# Designing a minibinder for L1c

The target is L1c from Saccharomycetales.

Target sequence: MAPNTSRKQKITKTFTVDVSSPVENGVFDPAAYAKYLIDHIKVEGAVGNLGNAVTVQENGSVVTVVSTTKFSGKYLKYLTKKYLKKNQLRDWIRFVSTKTNEYKLSFYQVTPEDEEEDEE

Starting binder sequence: SKEEIQEIVIAILKLIVALKTSKNKRKIYEEIRRYVRRLRRYRRLRRKFMRMLRRILREIRRED

Modelled complex:
Amino acid sequence: MAPNTSRKQKITKTFTVDVSSPVENGVFDPAAYAKYLIDHIKVEGAVGNLGNAVTVQENGSVVTVVSTTKFSGKYLKYLTKKYLKKNQLRDWIRFVSTKTNEYKLSFYQVTPEDEEEDEE
Amino acid sequence: SKEEIQEIVIAILKLIVALKTSKNKRKIYEEIRRYVRRLRRYRRLRRKFMRMLRRILREIRRED
Repeated sequence: MAPNTSRKQKITKTFTVDVSSPVENGVFDPAAYAKYLIDHIKVEGAVGNLGNAVTVQENGSVVTVVSTTKFSGKYLKYLTKKYLKKNQLRDWIRFVSTKTNEYKLSFYQVTPEDEEEDEE
Repeated sequence: SKEEIQEIVIAILKLIVALKTSKNKRKIYEEIRRYVRRLRRYRRLRRKFMRMLRRILREIRRED
């Protein structure tokens, strides 16, 4: 059996993406997003190589990535933006950090009508 | 108001998502156009939606 302590402390990071807003509005499929992450996360330079190093789960409207390998919020943001672009949502949905390793998807906030008045 | 425009933006997005998979694309497209006309003062938003629509329509036409 594996010892209670690792040979060296392994670093486990958990990242969450709250996708409830676009899901409630019917423009986002968390299962498809999770599948995209599974298919596109590279481990040791290769996609499809997650093994036990990276786990992606969707739980209702929260998608969770658990990683014991090199994986960053910046990398998650990159993949998420690619996914949104593939689905033509990149201009309408923003990836926003709420705190360390916790994120949400929110809709583009409409600019004030003042922008048209500035066109004089 | 901004709240009304925000609701219109979201309504259009829902229709565009439905357009990709719907068998009655003409009816959905006409509804999208009605909503887009309600964004007259928001030229930037209208242009963003028209670009998105053009891309989706090109994808649909290629399947023909």

All structures and binding outcomes here are computational predictions, and none has been measured.

## Around the target's Q88

What happens with K20R and R55L together? The binder's K20, in helix 1, hydrogen-bonds to target Q88, while R55, in helix 3, has no lasting target contact.

Result: The pair is predicted to improve binding and becomes the reference. R20 hydrogen-bonds to the backbone of target N87, and L55 rests against Q88. Either new contact could explain the gain.

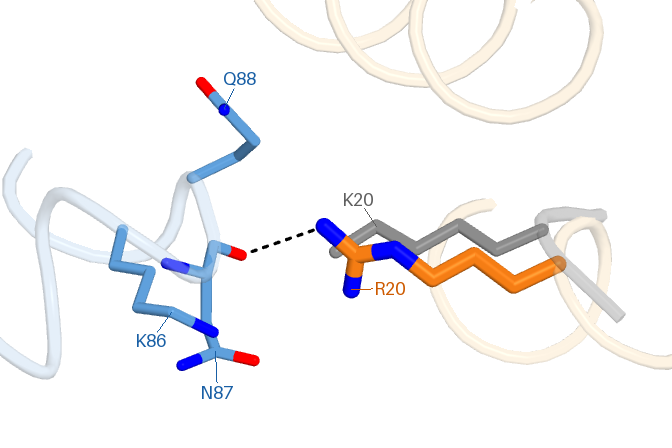
K20R beside target K86, N87 and Q88, with the old side chain gray, the new one orange and target residues blue. Throughout, dashed lines are the polar contacts of just the one model drawn; a bond that most other predictions lack is treated as absent in the text.

## The binder's loop and helices 1 and 2

What do V36L and R41K do? The binder's V36, in helix 2, makes no consistent target contact. Its loop residue R41 forms salt bridges with target E115 and E119 and bonds backbone to backbone with E116.

Result: Predicted binding is much stronger, and both changes are kept. L36 still has no consistent target contact, and K41 retains the backbone bond without those salt bridges. Elsewhere, binder K48 gains contact with target D91, while binder R44 and L45 lose target D114 and V110, respectively. These contacts do not explain so large a gain.

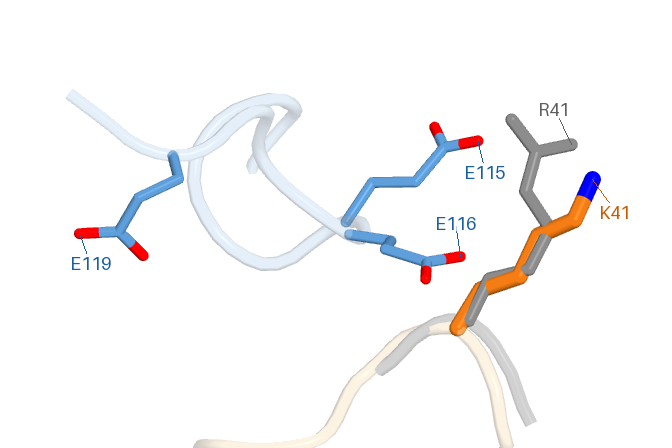
R41K with target E115, E116 and E119.

How does L13I fare in helix 1, where the binder's leucine lies against target W92 and F107?

Result: This change is predicted to improve binding and joins the reference. I13 touches the same aromatic rings, while binder L45 now reaches target Y108 and binder M52 reaches W92. Isoleucine's branching close to the backbone may let the helices settle more snugly around this hydrophobic patch.

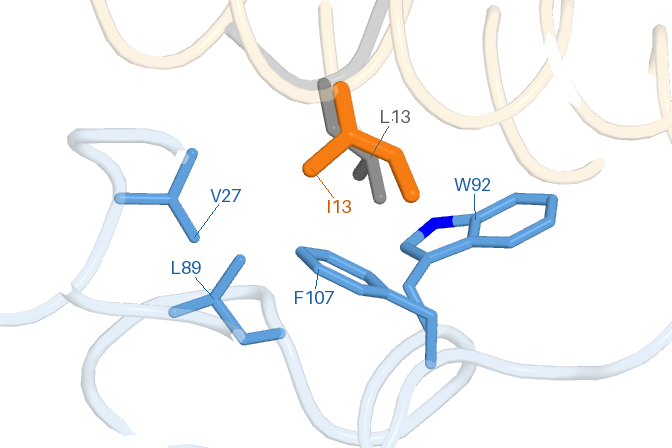
L13I among target V27, L89, W92 and F107.

What about K14R with K41R? The binder's K14 leans on target N25 and V27. In the current reference, K41 touches target E115, keeps its backbone bond with E116 and forms a salt bridge with D118.

Result: Predicted binding is about the same, so the reference stands. R14 keeps the lysine's partners, and R41 shifts the salt bridge to E115. Both changes preserve a long, positive side chain, which probably explains the similarity.

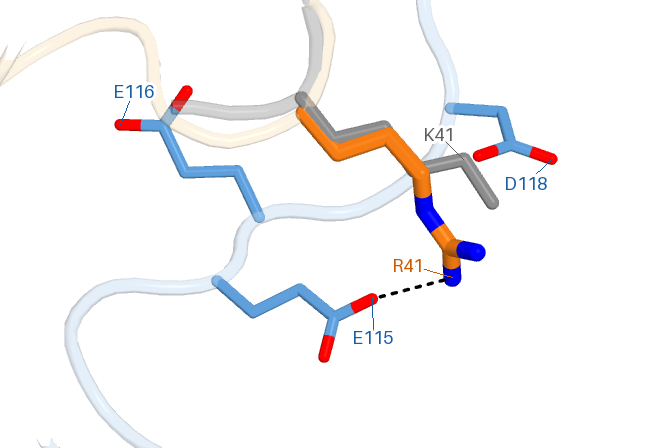
K41R near target E115, E116 and D118.

Does Q6N make a difference? The binder's Q6, in helix 1, hydrogen-bonds to the backbone of target Y108 and V110 and touches Q109.

Result: Predicted binding hardly moves, and Q6 stays. N6 loses the bond to Y108 but keeps the one to V110, and contacts Q109 and V110. A shorter amide apparently suffices for this stretch of target backbone.

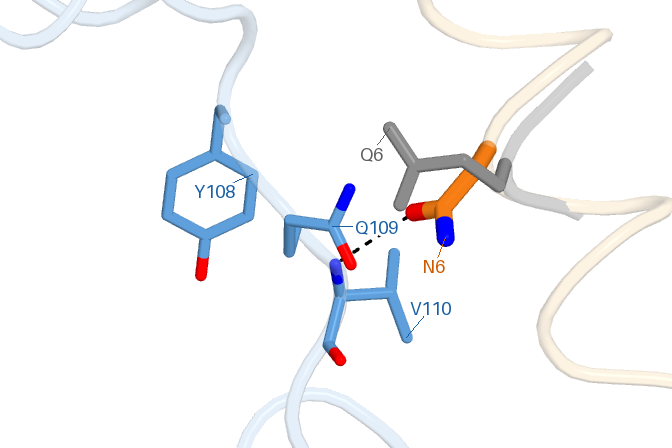
Q6N alongside target Y108, Q109 and V110.

## Along the target's acidic tail

What is the effect of Y42F, at a binder loop tyrosine that rests on target V110, D114 and E115?

Result: Predicted binding is essentially unchanged, and the reference keeps Y42. F42 has the same partners, suggesting that the hydroxyl contributes little.

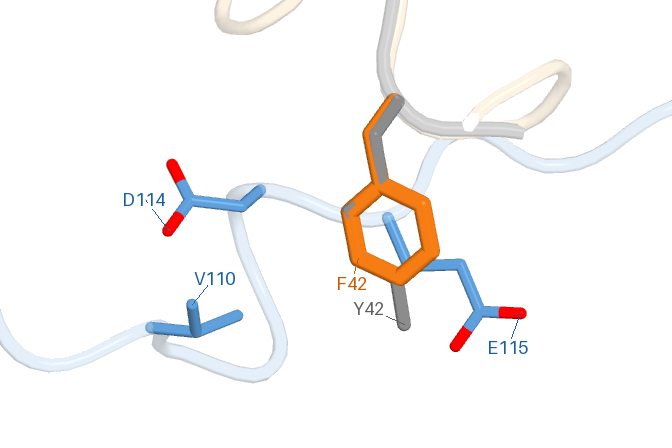
Y42F with target V110, D114 and E115.

And Y42N combined with I56L? The binder's Y42 covers that same patch, while I56, in helix 3, touches target Q88.

Result: The variant is predicted to impair binding greatly and is discarded. N42 hydrogen-bonds to the backbone of target D114 and E115 but no longer packs against V110, and L56 leaves Q88. Some contacts appear elsewhere, but binder R20 and K41 lose their hydrogen bonds to the target backbone. Losing the ring is a plausible cause, though I56L may also be responsible.

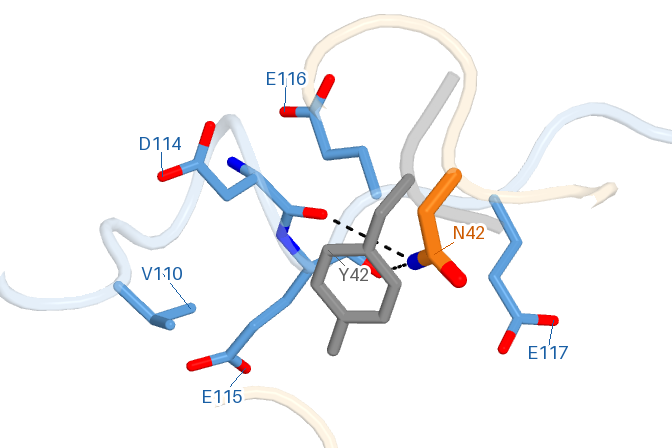
Y42N near target V110 and D114 through E117.

## Helix 3 and its neighbors

What follows from L45Q? The binder's L45, in helix 3, sits against target W92, Y108 and D114.

Result: Predicted binding is far weaker, so L45 remains. Q45 only grazes W92, and binder Q6 and R20 lose their bonds to the backbone of target V110 and N87. A polar amide probably suits this largely aromatic site poorly, and the disturbance seems to spread across the interface.

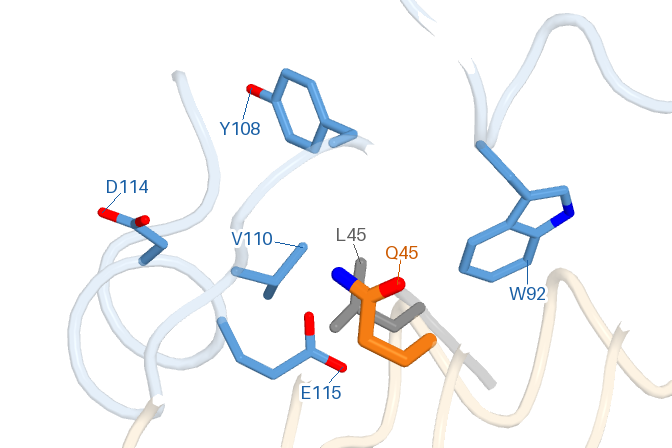
L45Q amid target W92, Y108, V110, D114 and E115.

How does R43N compare, given that the binder's R43, early in helix 3, only brushes target E116?

Result: Predicted binding stays level, and the change is not adopted. N43 lies against E116 and hydrogen-bonds to it. A bond at this edge may gain little because water competes for the same groups.

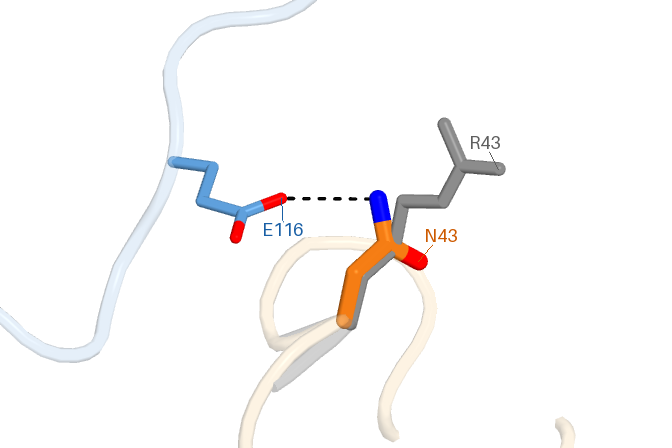
R43N beside target E116.

What comes of K14V plus K48N? The binder's K14 contacts target N25 and V27, and its K48, in helix 3, contacts target D91 and W92.

Result: There is no clear difference in predicted binding, and both lysines stay. V14 keeps only V27, and N48 only W92. The hydrophobic partners may matter more here than the polar ones.

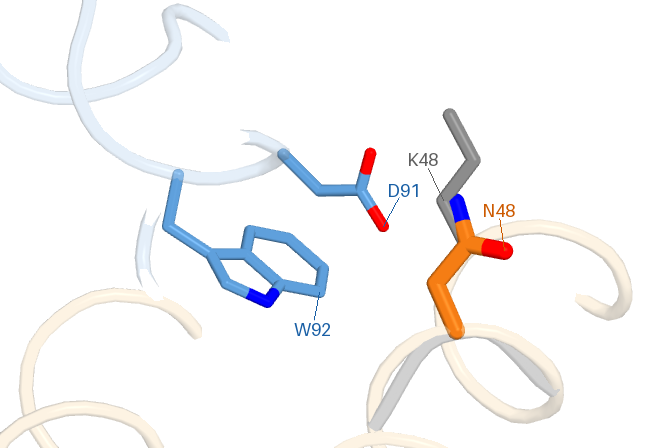
K48N with target D91 and W92.

## The loop where it meets helix 3

What if K41E accompanies L45T? The binder's K41 engages target E115, E116 and D118, while L45 contacts target W92, Y108 and D114.

Result: Together they are predicted to impair binding, and neither is kept. E41 has only a faint contact with E115, and T45 touches W92 and V110 but loses Y108 and D114. Glutamate is likely repelled by the acidic tail, and threonine offers less hydrophobic surface than leucine, so either could account for the loss.

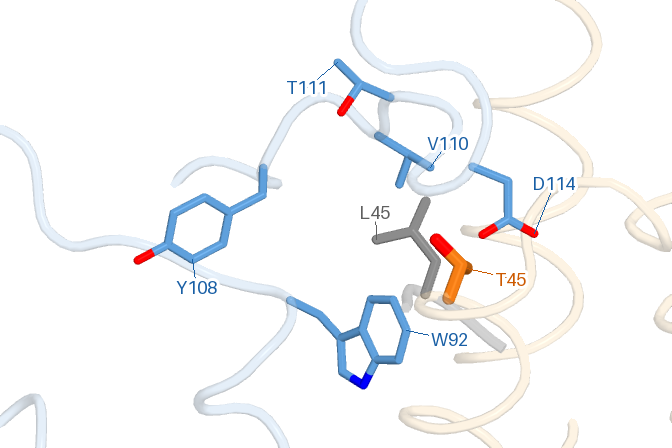
L45T among target W92, Y108, V110, T111 and D114.

What does K41R do alone, replacing the binder lysine that pairs with target D118 and contacts E115 and E116?

Result: Predicted binding is comparable, and K41 stays. R41 preserves those contacts and adds a salt bridge to E115. Either positive residue seems adequate, which hints that V36L mattered in the earlier large gain, although it is never tested alone.

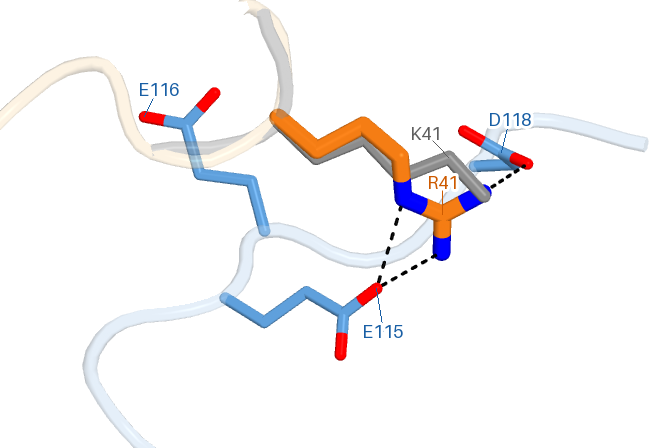
K41R facing target E115, E116 and D118.

How does K41R fare alongside K2Y? The binder's K41 lies along target E115, E116 and D118, and K2, at the start of helix 1, scarcely reaches target V110.

Result: The reference stands, with predicted binding much the same. Y2 touches target P112 and hydrogen-bonds to E115, while R41 bridges to E115 and D118 and bonds further to the E116 backbone. The tail may be too flexible for these additions to count.

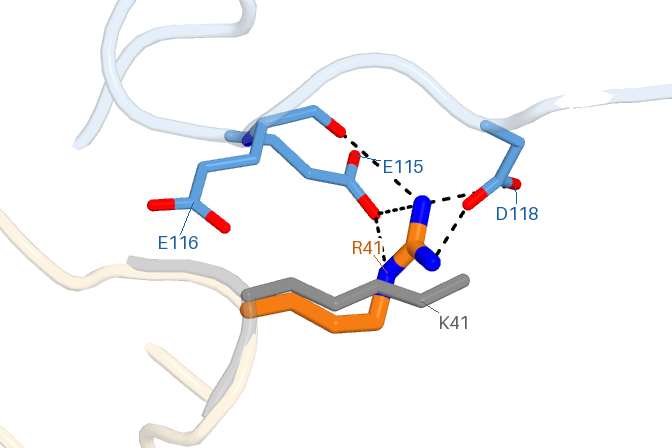
K41R, in the variant with K2Y, near target E115, E116 and D118.

What about K41R with L45I? The binder's K41 meets the same acidic stretch, and L45 rests on target W92, Y108 and D114.

Result: Predicted binding is similar, and neither change is carried forward. R41 again pairs with E115 and D118. I45 keeps W92 and D114 and trades Y108 for V110, suggesting that hydrophobic bulk matters more here than exact shape.

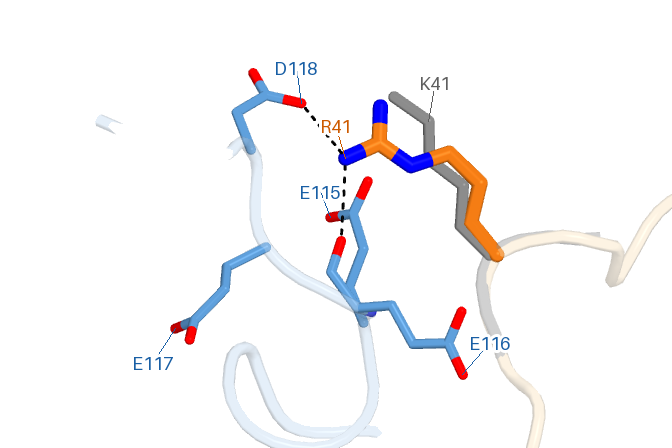
K41R, in the variant with L45I, beside target E115 through D118.

## Helix 1 and the Q88 edge

What happens with Q6M, where the binder's glutamine bonds to the backbone of target Y108 and V110 and touches Q109?

Result: Predicted binding is weaker, and Q6 is retained. M6 lies against the same residues without hydrogen bonds, and binder L45 loses target Y108. Since asparagine is tolerated, this site probably needs a polar group to pair with the target backbone.

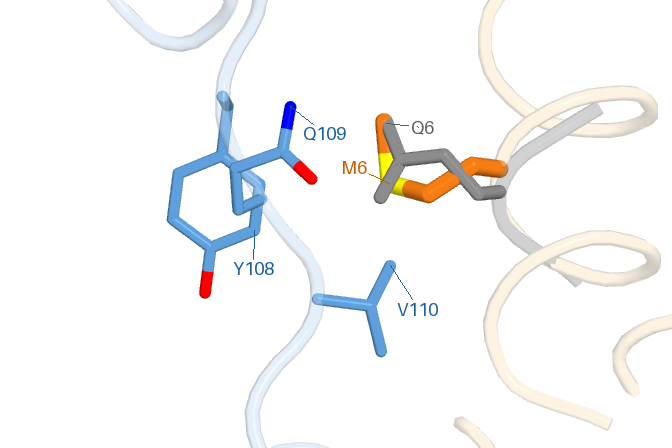
Q6M against target Y108, Q109 and V110.

How do V17L and L55A fare together? The binder's V17, in helix 1, contacts target V27, and its L55 contacts target Q88.

Result: The pair is predicted to impair binding and is set aside. L17 leaves V27 and only skims target N87 and L89, while A55 hardly reaches Q88. Binder R20 and E59 also lose their hydrogen bonds to target N87 and Q88. Leucine may fit poorly or alanine may be too small, and this variant cannot separate the two.

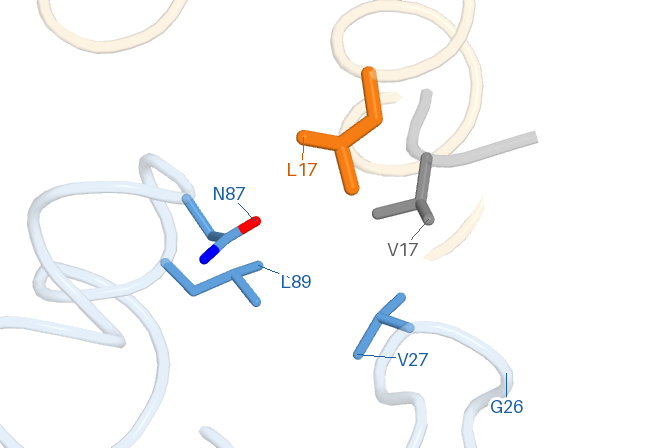
V17L near target G26, V27, N87 and L89.

## What the target favors

The best design carries L13I, K20R, V36L, R41K and R55L. Its predicted binding is far stronger than the starting binder's, and its interface is modelled with confidence.

Final binder sequence: SKEEIQEIVIAIIKLIVALRTSKNKRKIYEEIRRYLRRLRKYRRLRRKFMRMLRLILREIRRED

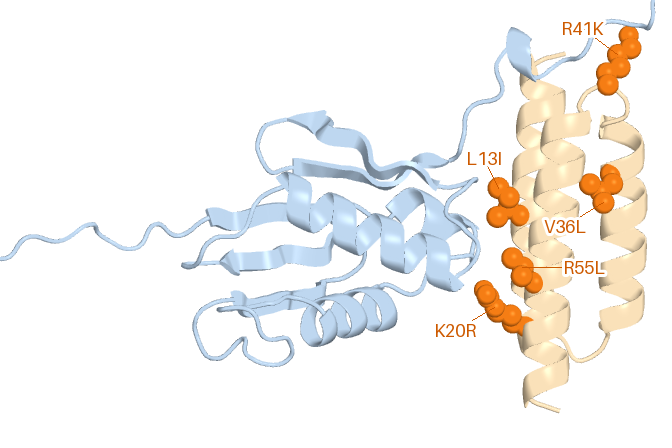
The final complex, with the target pale blue, the binder pale orange and side chains that differ from the start as orange spheres.

The predictions favor hydrophobic cover for target W92, F107 and Y108, supplied by binder V9, I10, I13, L45, F49 and M52. Isoleucine is preferred to leucine at 13, and position 45 accepts either. Binder position 6 favors an amide that can bond to the target backbone.

Along the acidic tail, the predictions support lysine or arginine at binder position 41 and an aromatic ring at 42. Near target V27, N87 and Q88, they support keeping binder V17, R20, L55 and I56, though these, like L36 away from the interface, are tested only in pairs. Binder positions 2, 14, 43 and 48 appear tolerant.

The clearest changes to avoid are glutamine at binder position 45 and methionine at 6. Paired changes also caution against an acid at 41, a small polar residue at 42 or 45, and alanine at 55. Extra polar contacts with the tail bring no clear predicted benefit.